Binder edits against a staphylococcal UPF0302 domain-containing protein

The target is a UPF0302 domain-containing protein from Staphylococcus.

Target sequence: MIDKESLNLMKKNFIEYLLFQYKFKSRISVWLLNLIKSDVERLDDIYFVDQSIPNHNTLEISVADTEKTAIQYYDNQIDYRNTNEIFRHIAYERPKFDIKINLTKRDVRLDEILLSQLLLSPDYSLHLHDLYAVTMTPQAELSLINRLQNTIDISLQIHDSEYFYRLSHLLNTLKARSINFPTKD

Starting minibinder: SREEALRILAGFTGKQLEAARQMAQGLVSGDLEKAYDDMLDAFDPDQFKSVFKAIFYLLEQLQ

In silico complex, binder last:
Amino acid sequence: MIDKESLNLMKKNFIEYLLFQYKFKSRISVWLLNLIKSDVERLDDIYFVDQSIPNHNTLEISVADTEKTAIQYYDNQIDYRNTNEIFRHIAYERPKFDIKINLTKRDVRLDEILLSQLLLSPDYSLHLHDLYAVTMTPQAELSLINRLQNTIDISLQIHDSEYFYRLSHLLNTLKARSINFPTKD
Amino acid sequence: SREEALRILAGFTGKQLEAARQMAQGLVSGDLEKAYDDMLDAFDPDQFKSVFKAIFYLLEQLQ
């Protein structure tokens, strides 16, 4: 069972993994990751994404071997490019934001965080755009299907049609993934 | 808070205080490269939640 406290620990461990595994283009990215992982209240207010979400604040950071901008912080209207301004804003004002990480290839540990966010709440389906690219074990896929089916049943009981359609679309996407790209192990 | 920041500062070694001061100064000047190295040498990253309360107090004194 994934709960909020378990997810925050997984986020902290994932950030430790990122800092160990990768070199980032900007050292400010490293510093922000260290600051975030040190504080459970900050961990609670950030979510990882594979693609930016409209009307969300997004911290976009890049590993050294990409052609992308080293660090940006933005929403629909504002685009911060000054690294000290980004650092001060995040550190001092403590906003809620999503983290988009530009890697050279898809990373299974990132996939695990994206799935864990989704498993905690299917509302986090916005945080995972490309379900087909995600690496899943057969057991993780079955667990997700079962949770989605249960949550769909709840959405019907409470008459939340928007939630029902969103969850059903996610379930259909997951089933289509299994037909077209069946997991082996 | 001011009181919490001063309590944290009182617990710093000389090396830790100098690293924190350099970070506060770097946040004003925009030259953070040495400050980052000195901070990692002086503090465990797990301490950063509390350490940055002290650093922001020092930053406010510089402005």

Every structure here, and every verdict on whether an edit strengthens, weakens or maintains binding, is computed rather than measured.

Step 1. L32Y+D46A changes the binder's Leu32, which rests against target Ile28 from helix 3, and its loop residue Asp46, which forms salt bridges with target Lys12 and Lys37 but lies near the like-charged target Glu16. The pair is expected to reduce affinity relative to the starting design, which remains the running best. No reliable bound structure emerges. A bulkier ring may fit poorly, or the salt bridges may be missed, but the two effects cannot be separated.

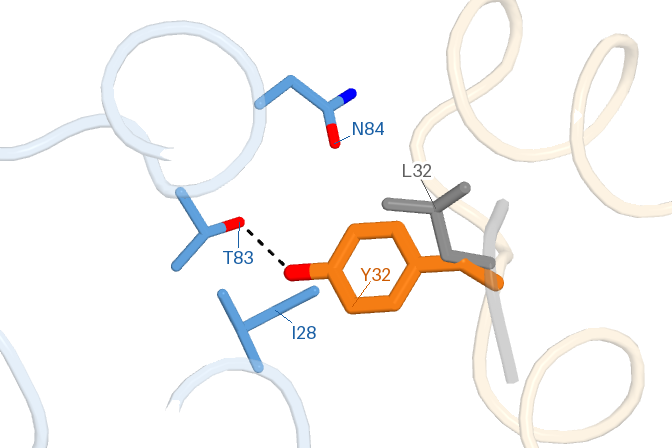
L32Y is shown with the old side chain in gray, the new one in orange, and target Ile28, Thr83 and Asn84 in blue. Dashes in these pictures mark polar contacts in a single prediction; the text counts only contacts that most of the models share.

Step 2. D46M+L59K replaces the same lysine-pairing aspartate along with the binder's Leu59, which only grazes target Arg88 from helix 4. Binding is predicted to diminish sharply, and neither edit is kept. The binder cannot be placed with confidence. Methionine cannot form salt bridges, and a lysine near Arg88 could be repelled, so either edit may contribute.

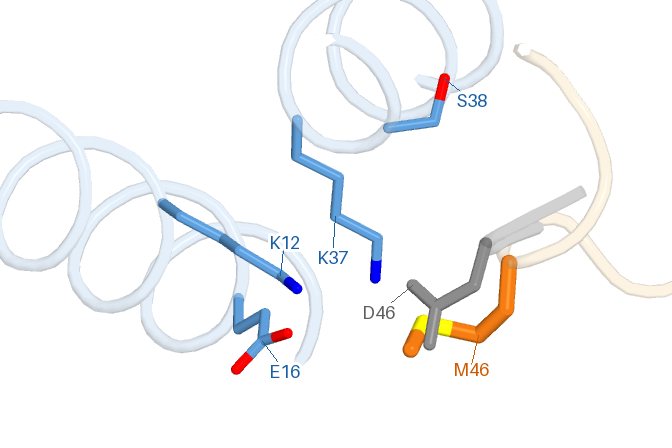
D46M is shown with target Lys12, Glu16, Lys37 and Ser38.

Step 3. E33Y+Y36V alters binder helix 3, where Glu33 lies against target Arg27 in a salt bridge and Tyr36 leans on target Trp31. These edits are expected to reduce affinity greatly and are set aside. The bound arrangement is too uncertain to read, but giving up a charge pair and a broad aromatic contact together is a plausible cause.

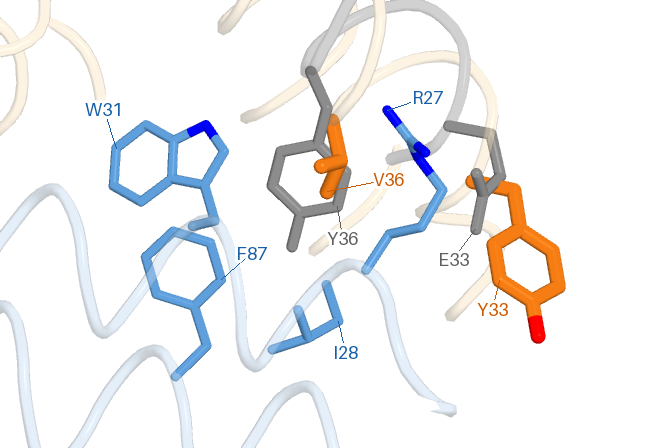
Y36V and E33Y appear with target Arg27, Ile28, Trp31 and Phe87.

Step 4. F48I+F52M exchanges two rings on binder helix 4. Phe48 contacts target Trp31, Asn34 and Leu35, while Phe52 contacts target Trp31, Leu35 and Phe87. The combination is predicted to diminish binding, so the starting design stays. There is no dependable model of the new contacts. Both replacements are hydrophobic, which suggests that this largely nonpolar patch is also sensitive to shape.

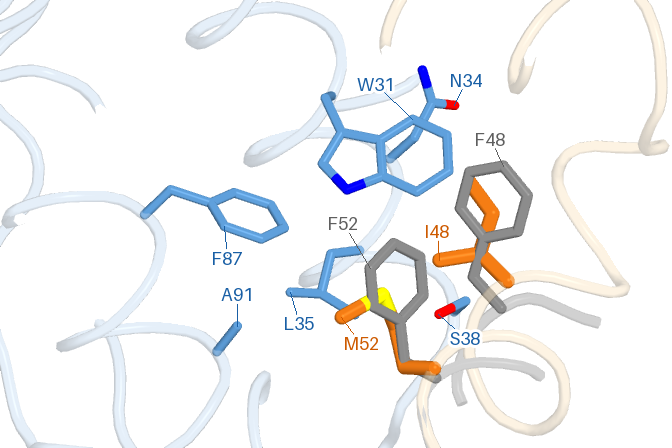
F48I and F52M are shown among target Trp31, Asn34, Leu35 and Phe87.

Step 5. L59Y puts tyrosine on binder helix 4 in place of the leucine that brushes target Arg88. It is expected to enhance affinity greatly, and this variant becomes the running best. Tyr59 now lies against target Tyr92, and the binder's Glu60, which hydrogen-bonds to that tyrosine in the starting design, gains side-chain packing against it. The larger ring probably reaches surface that leucine leaves unused.

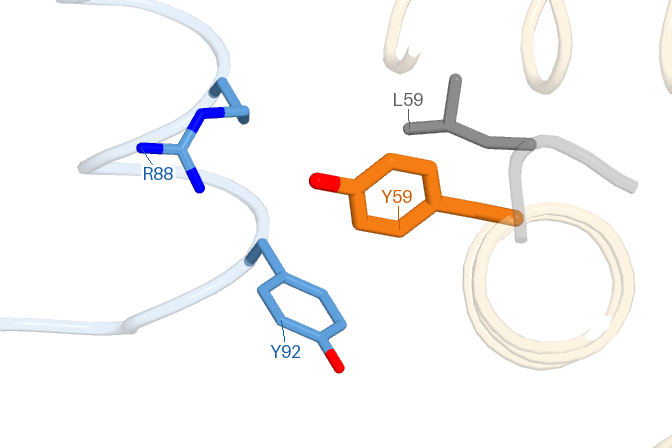
L59Y is shown with target Arg88 and Tyr92.

Step 6. F48V, made with Tyr59 in place, shortens the binder side chain that spans target Trp31, Asn34 and Leu35. The prediction is for sharply diminished binding, and Phe48 is retained. Although no trustworthy complex is obtained, this single edit isolates the position. Valine is probably too small to cover what the ring covers.

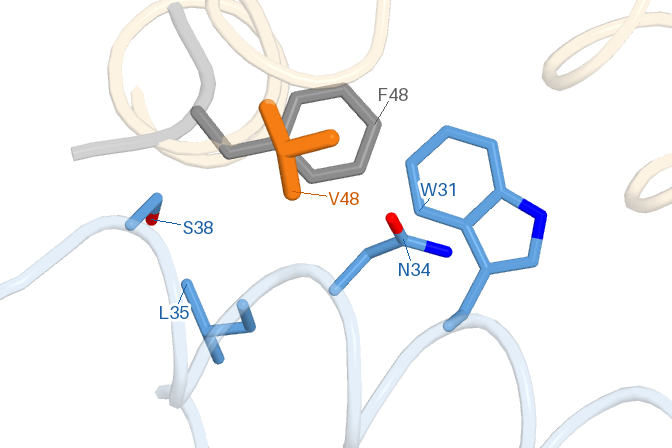
F48V appears with target Trp31, Asn34, Leu35 and Ser38.

Step 7. K49Y replaces a lysine on binder helix 4 that touches target Ser38 and Asp39, with a backbone hydrogen bond to the first and a salt bridge to the second. The edit is expected to reduce affinity substantially and is dropped. Tyr49 keeps the hydrogen bond and contacts target Asp39 and Arg94, but the salt bridge disappears, and binder Phe52 loses contact with target Leu35. The new packing apparently cannot make up for these losses.

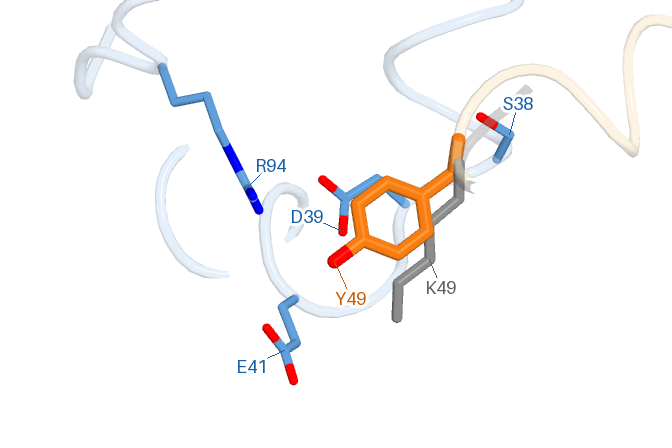
K49Y is shown with target Ser38, Asp39, Glu41 and Arg94.

Step 8. P45T+F48N changes the binder's loop proline, which sits against target Asn34, and the ring that covers target Trp31, Asn34 and Leu35. Together they are predicted to diminish binding, leaving the running best unchanged. Thr45 still meets Asn34, but Asn48 only skims target Asn34, Leu35 and Ser38, and binder Asp46 loses its salt bridge to target Lys37. Losing the ring is a likely contributor, given step 6, though the contacts do not explain why this pair costs less than valine alone.

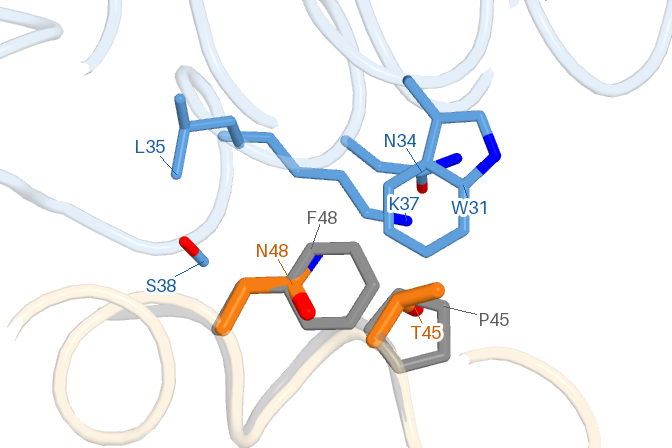
F48N and P45T appear with target Trp31, Asn34, Leu35, Lys37 and Ser38.

Step 9. D37S removes a carboxylate on binder helix 3 that forms a salt bridge with target Arg27. Reduced affinity is expected, so Asp37 stays. Serine makes only marginal contact with the arginine, and the missing negative charge is the simplest explanation.

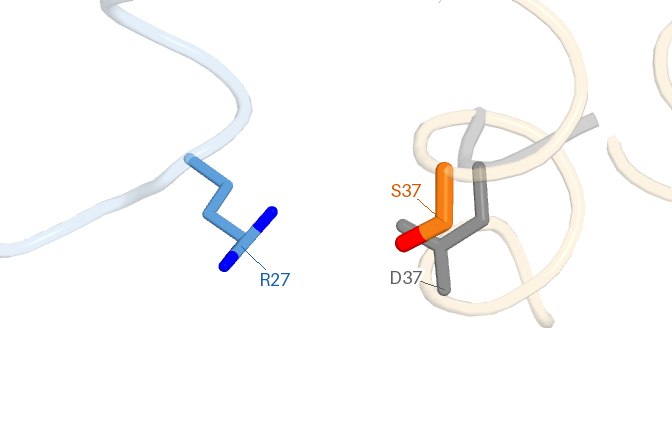
D37S is shown with target Arg27.

Step 10. F52I puts a branched side chain on binder helix 4 where phenylalanine meets target Trp31, Leu35 and Phe87. Predicted binding is essentially unchanged, and the running best keeps Phe52. Ile52 holds all three contacts and adds target Ala91. Elsewhere, binder Asp37 gains packing against target Arg27, while binder Glu60 loses its packing against target Tyr92. Position 52 seems able to do its hydrophobic job without an aromatic ring.

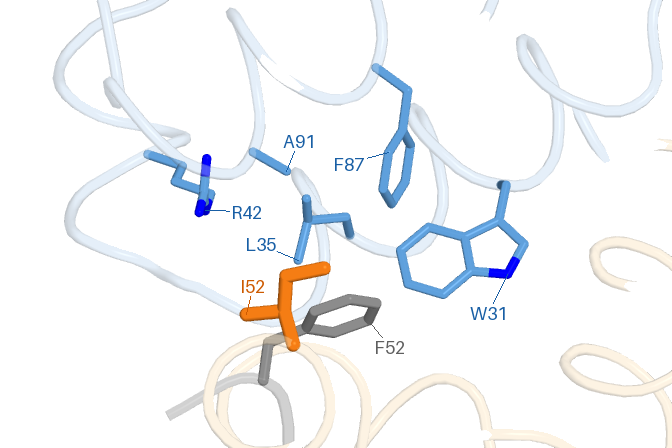
F52I is shown among target Trp31, Leu35, Phe87 and Ala91.

Step 11. S29D+L40M changes Ser29 on binder helix 2, which has no persistent target contact, and Leu40 on helix 3, which rests on target Trp31. The pair is predicted to boost binding, and both edits join L59Y in the running best. Asp29 also finds no steady partner, and Met40 only lightly touches target Trp31 and Asn34. Binder Leu32 gains contact with target Ile28, while binder Tyr36 trades Ile28 for target Arg27. Helix 3 may settle more favorably, but the edited residues' contacts do not explain the gain, and neither edit can be credited alone.

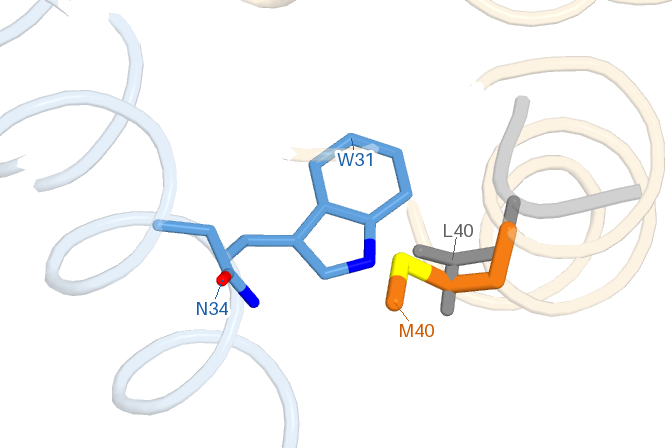
L40M appears with target Trp31 and Asn34.

Step 12. M23A trims a methionine on binder helix 2 that contacts target Trp31 and Phe87. This is expected to enhance affinity, and the edit is carried into the running best. Ala23 makes no lasting target contact. Binder Leu32 exchanges target Ile28 for Trp31, binder Leu27 leaves target Phe87, and binder Asp46 is no longer close to target Glu16. The smaller residue may let its neighbors fit better and ease a charge repulsion, so a side chain that touches the target is not necessarily helping.

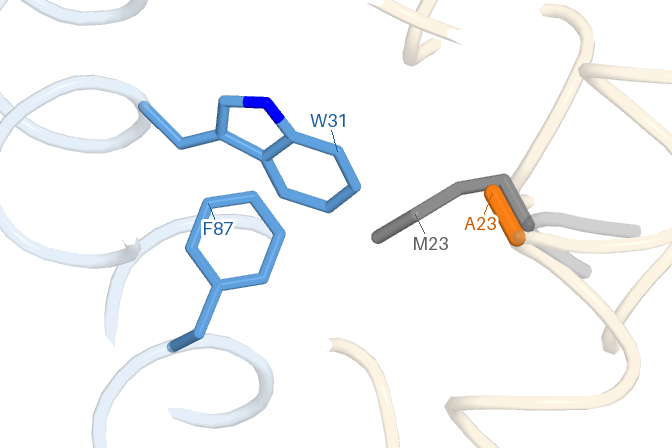
M23A is shown with target Trp31 and Phe87.

Step 13. F56H places a smaller, more polar ring on binder helix 4, where phenylalanine lies against target Ala91 and Tyr92. Affinity is expected to stay about level, and the edit is not adopted. His56 keeps only the Tyr92 contact. Binder Glu60 loses its hydrogen bond and packing with that tyrosine, and binder Glu33 loses its salt bridge to target Arg27 while gaining contact with target Ile28. The contacts do not make clear why these losses cost so little.

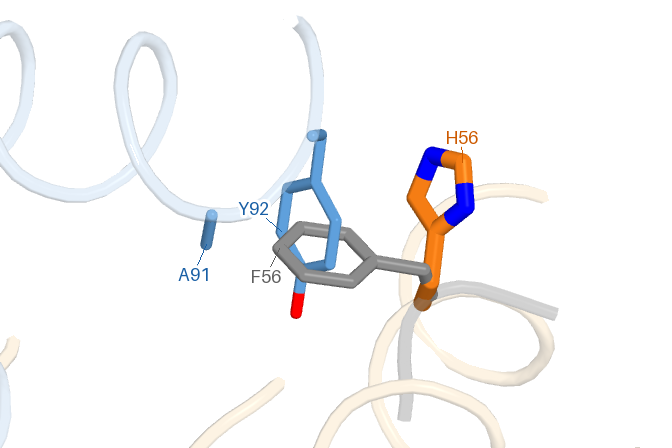
F56H appears with target Ala91 and Tyr92.

Step 14. E33D shortens an acidic side chain on binder helix 3 that pairs with target Arg27. Binding is predicted to hold steady, so Glu33 remains. Asp33 preserves the salt bridge and adds a backbone hydrogen bond to the same arginine, suggesting that either length of acid can reach this flexible partner.

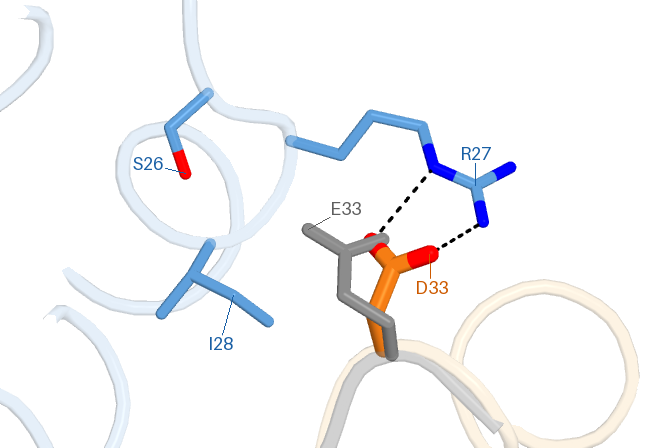
E33D is shown with target Ser26, Arg27 and Ile28.

Step 15. P45I+E60V replaces the binder's loop proline, which contacts target Asn34, and its helix 4 glutamate, which lies against target Tyr92 and hydrogen-bonds to it. The pair is predicted to diminish binding severely and is discarded. Neither new residue holds a stable contact, and the binder shifts on the target. Its Leu27 moves from target Arg88 to Trp31 and Phe87, and its Leu32 gives up packing and a backbone hydrogen bond with target Asn84 for contact with Ile28. The proline's rigidity may help position the binder, especially as step 13 loses the Glu60 contacts at little cost, but neither edit is tested alone.

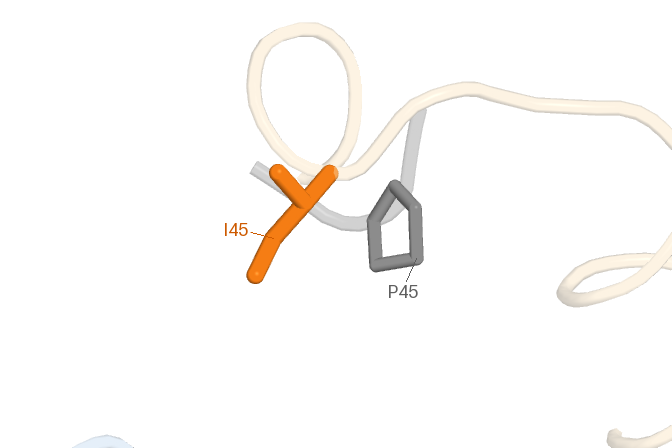
P45I is shown with the old binder laid onto the new pose and no target residue near enough to draw.

The best design overall is the one from step 12, M23A+S29D+L40M+L59Y, which is predicted to bind far better than the start and has a confidently modelled interface.

Final sequence: SREEALRILAGFTGKQLEAARQAAQGLVDGDLEKAYDDMMDAFDPDQFKSVFKAIFYLYEQLQ

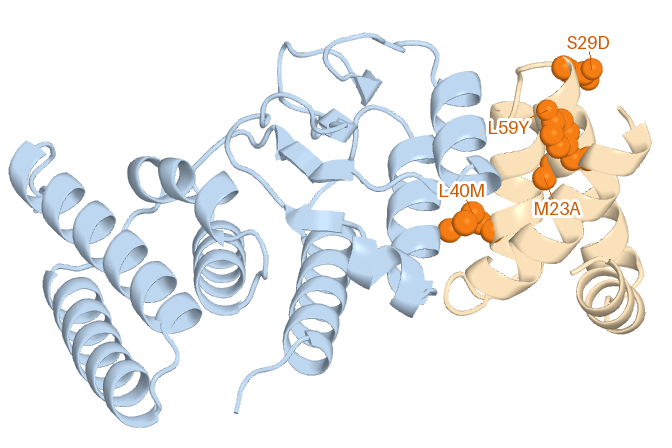
The whole final complex is shown with the target in pale blue, the binder in pale orange, and the side chains that differ from the start as orange spheres.

The predictions favor a binder that covers the target's Trp31, Leu35 and Phe87 with hydrophobic side chains, supplied here by Leu32, Tyr36, Met39, Phe48 and Phe52. Binder position 48 does best with phenylalanine, whereas 52 also accepts isoleucine. Beside the target's Arg88 and Tyr92, tyrosine is strongly favored over leucine at binder position 59, contacting Tyr92 when introduced and Arg88 in the final model. Nearby, position 56 takes phenylalanine or histidine. Alanine is preferred to methionine at binder position 23, and Asp29 and Met40 are supported only as a pair.

Around this core, the predictions favor complementary charges: acids at binder positions 33 and 37 facing target Arg27, Lys49 facing target Asp39 and, less certainly, Asp46 facing target Lys37. They argue against shrinking Phe48 or removing the charge at 37 or 49. Tyrosine at 32 or 33, valine at 36, lysine at 59 and replacements of Pro45, Asp46 or Glu60 also call for caution, although those binder edits lower predicted affinity in pairs and are never tested singly.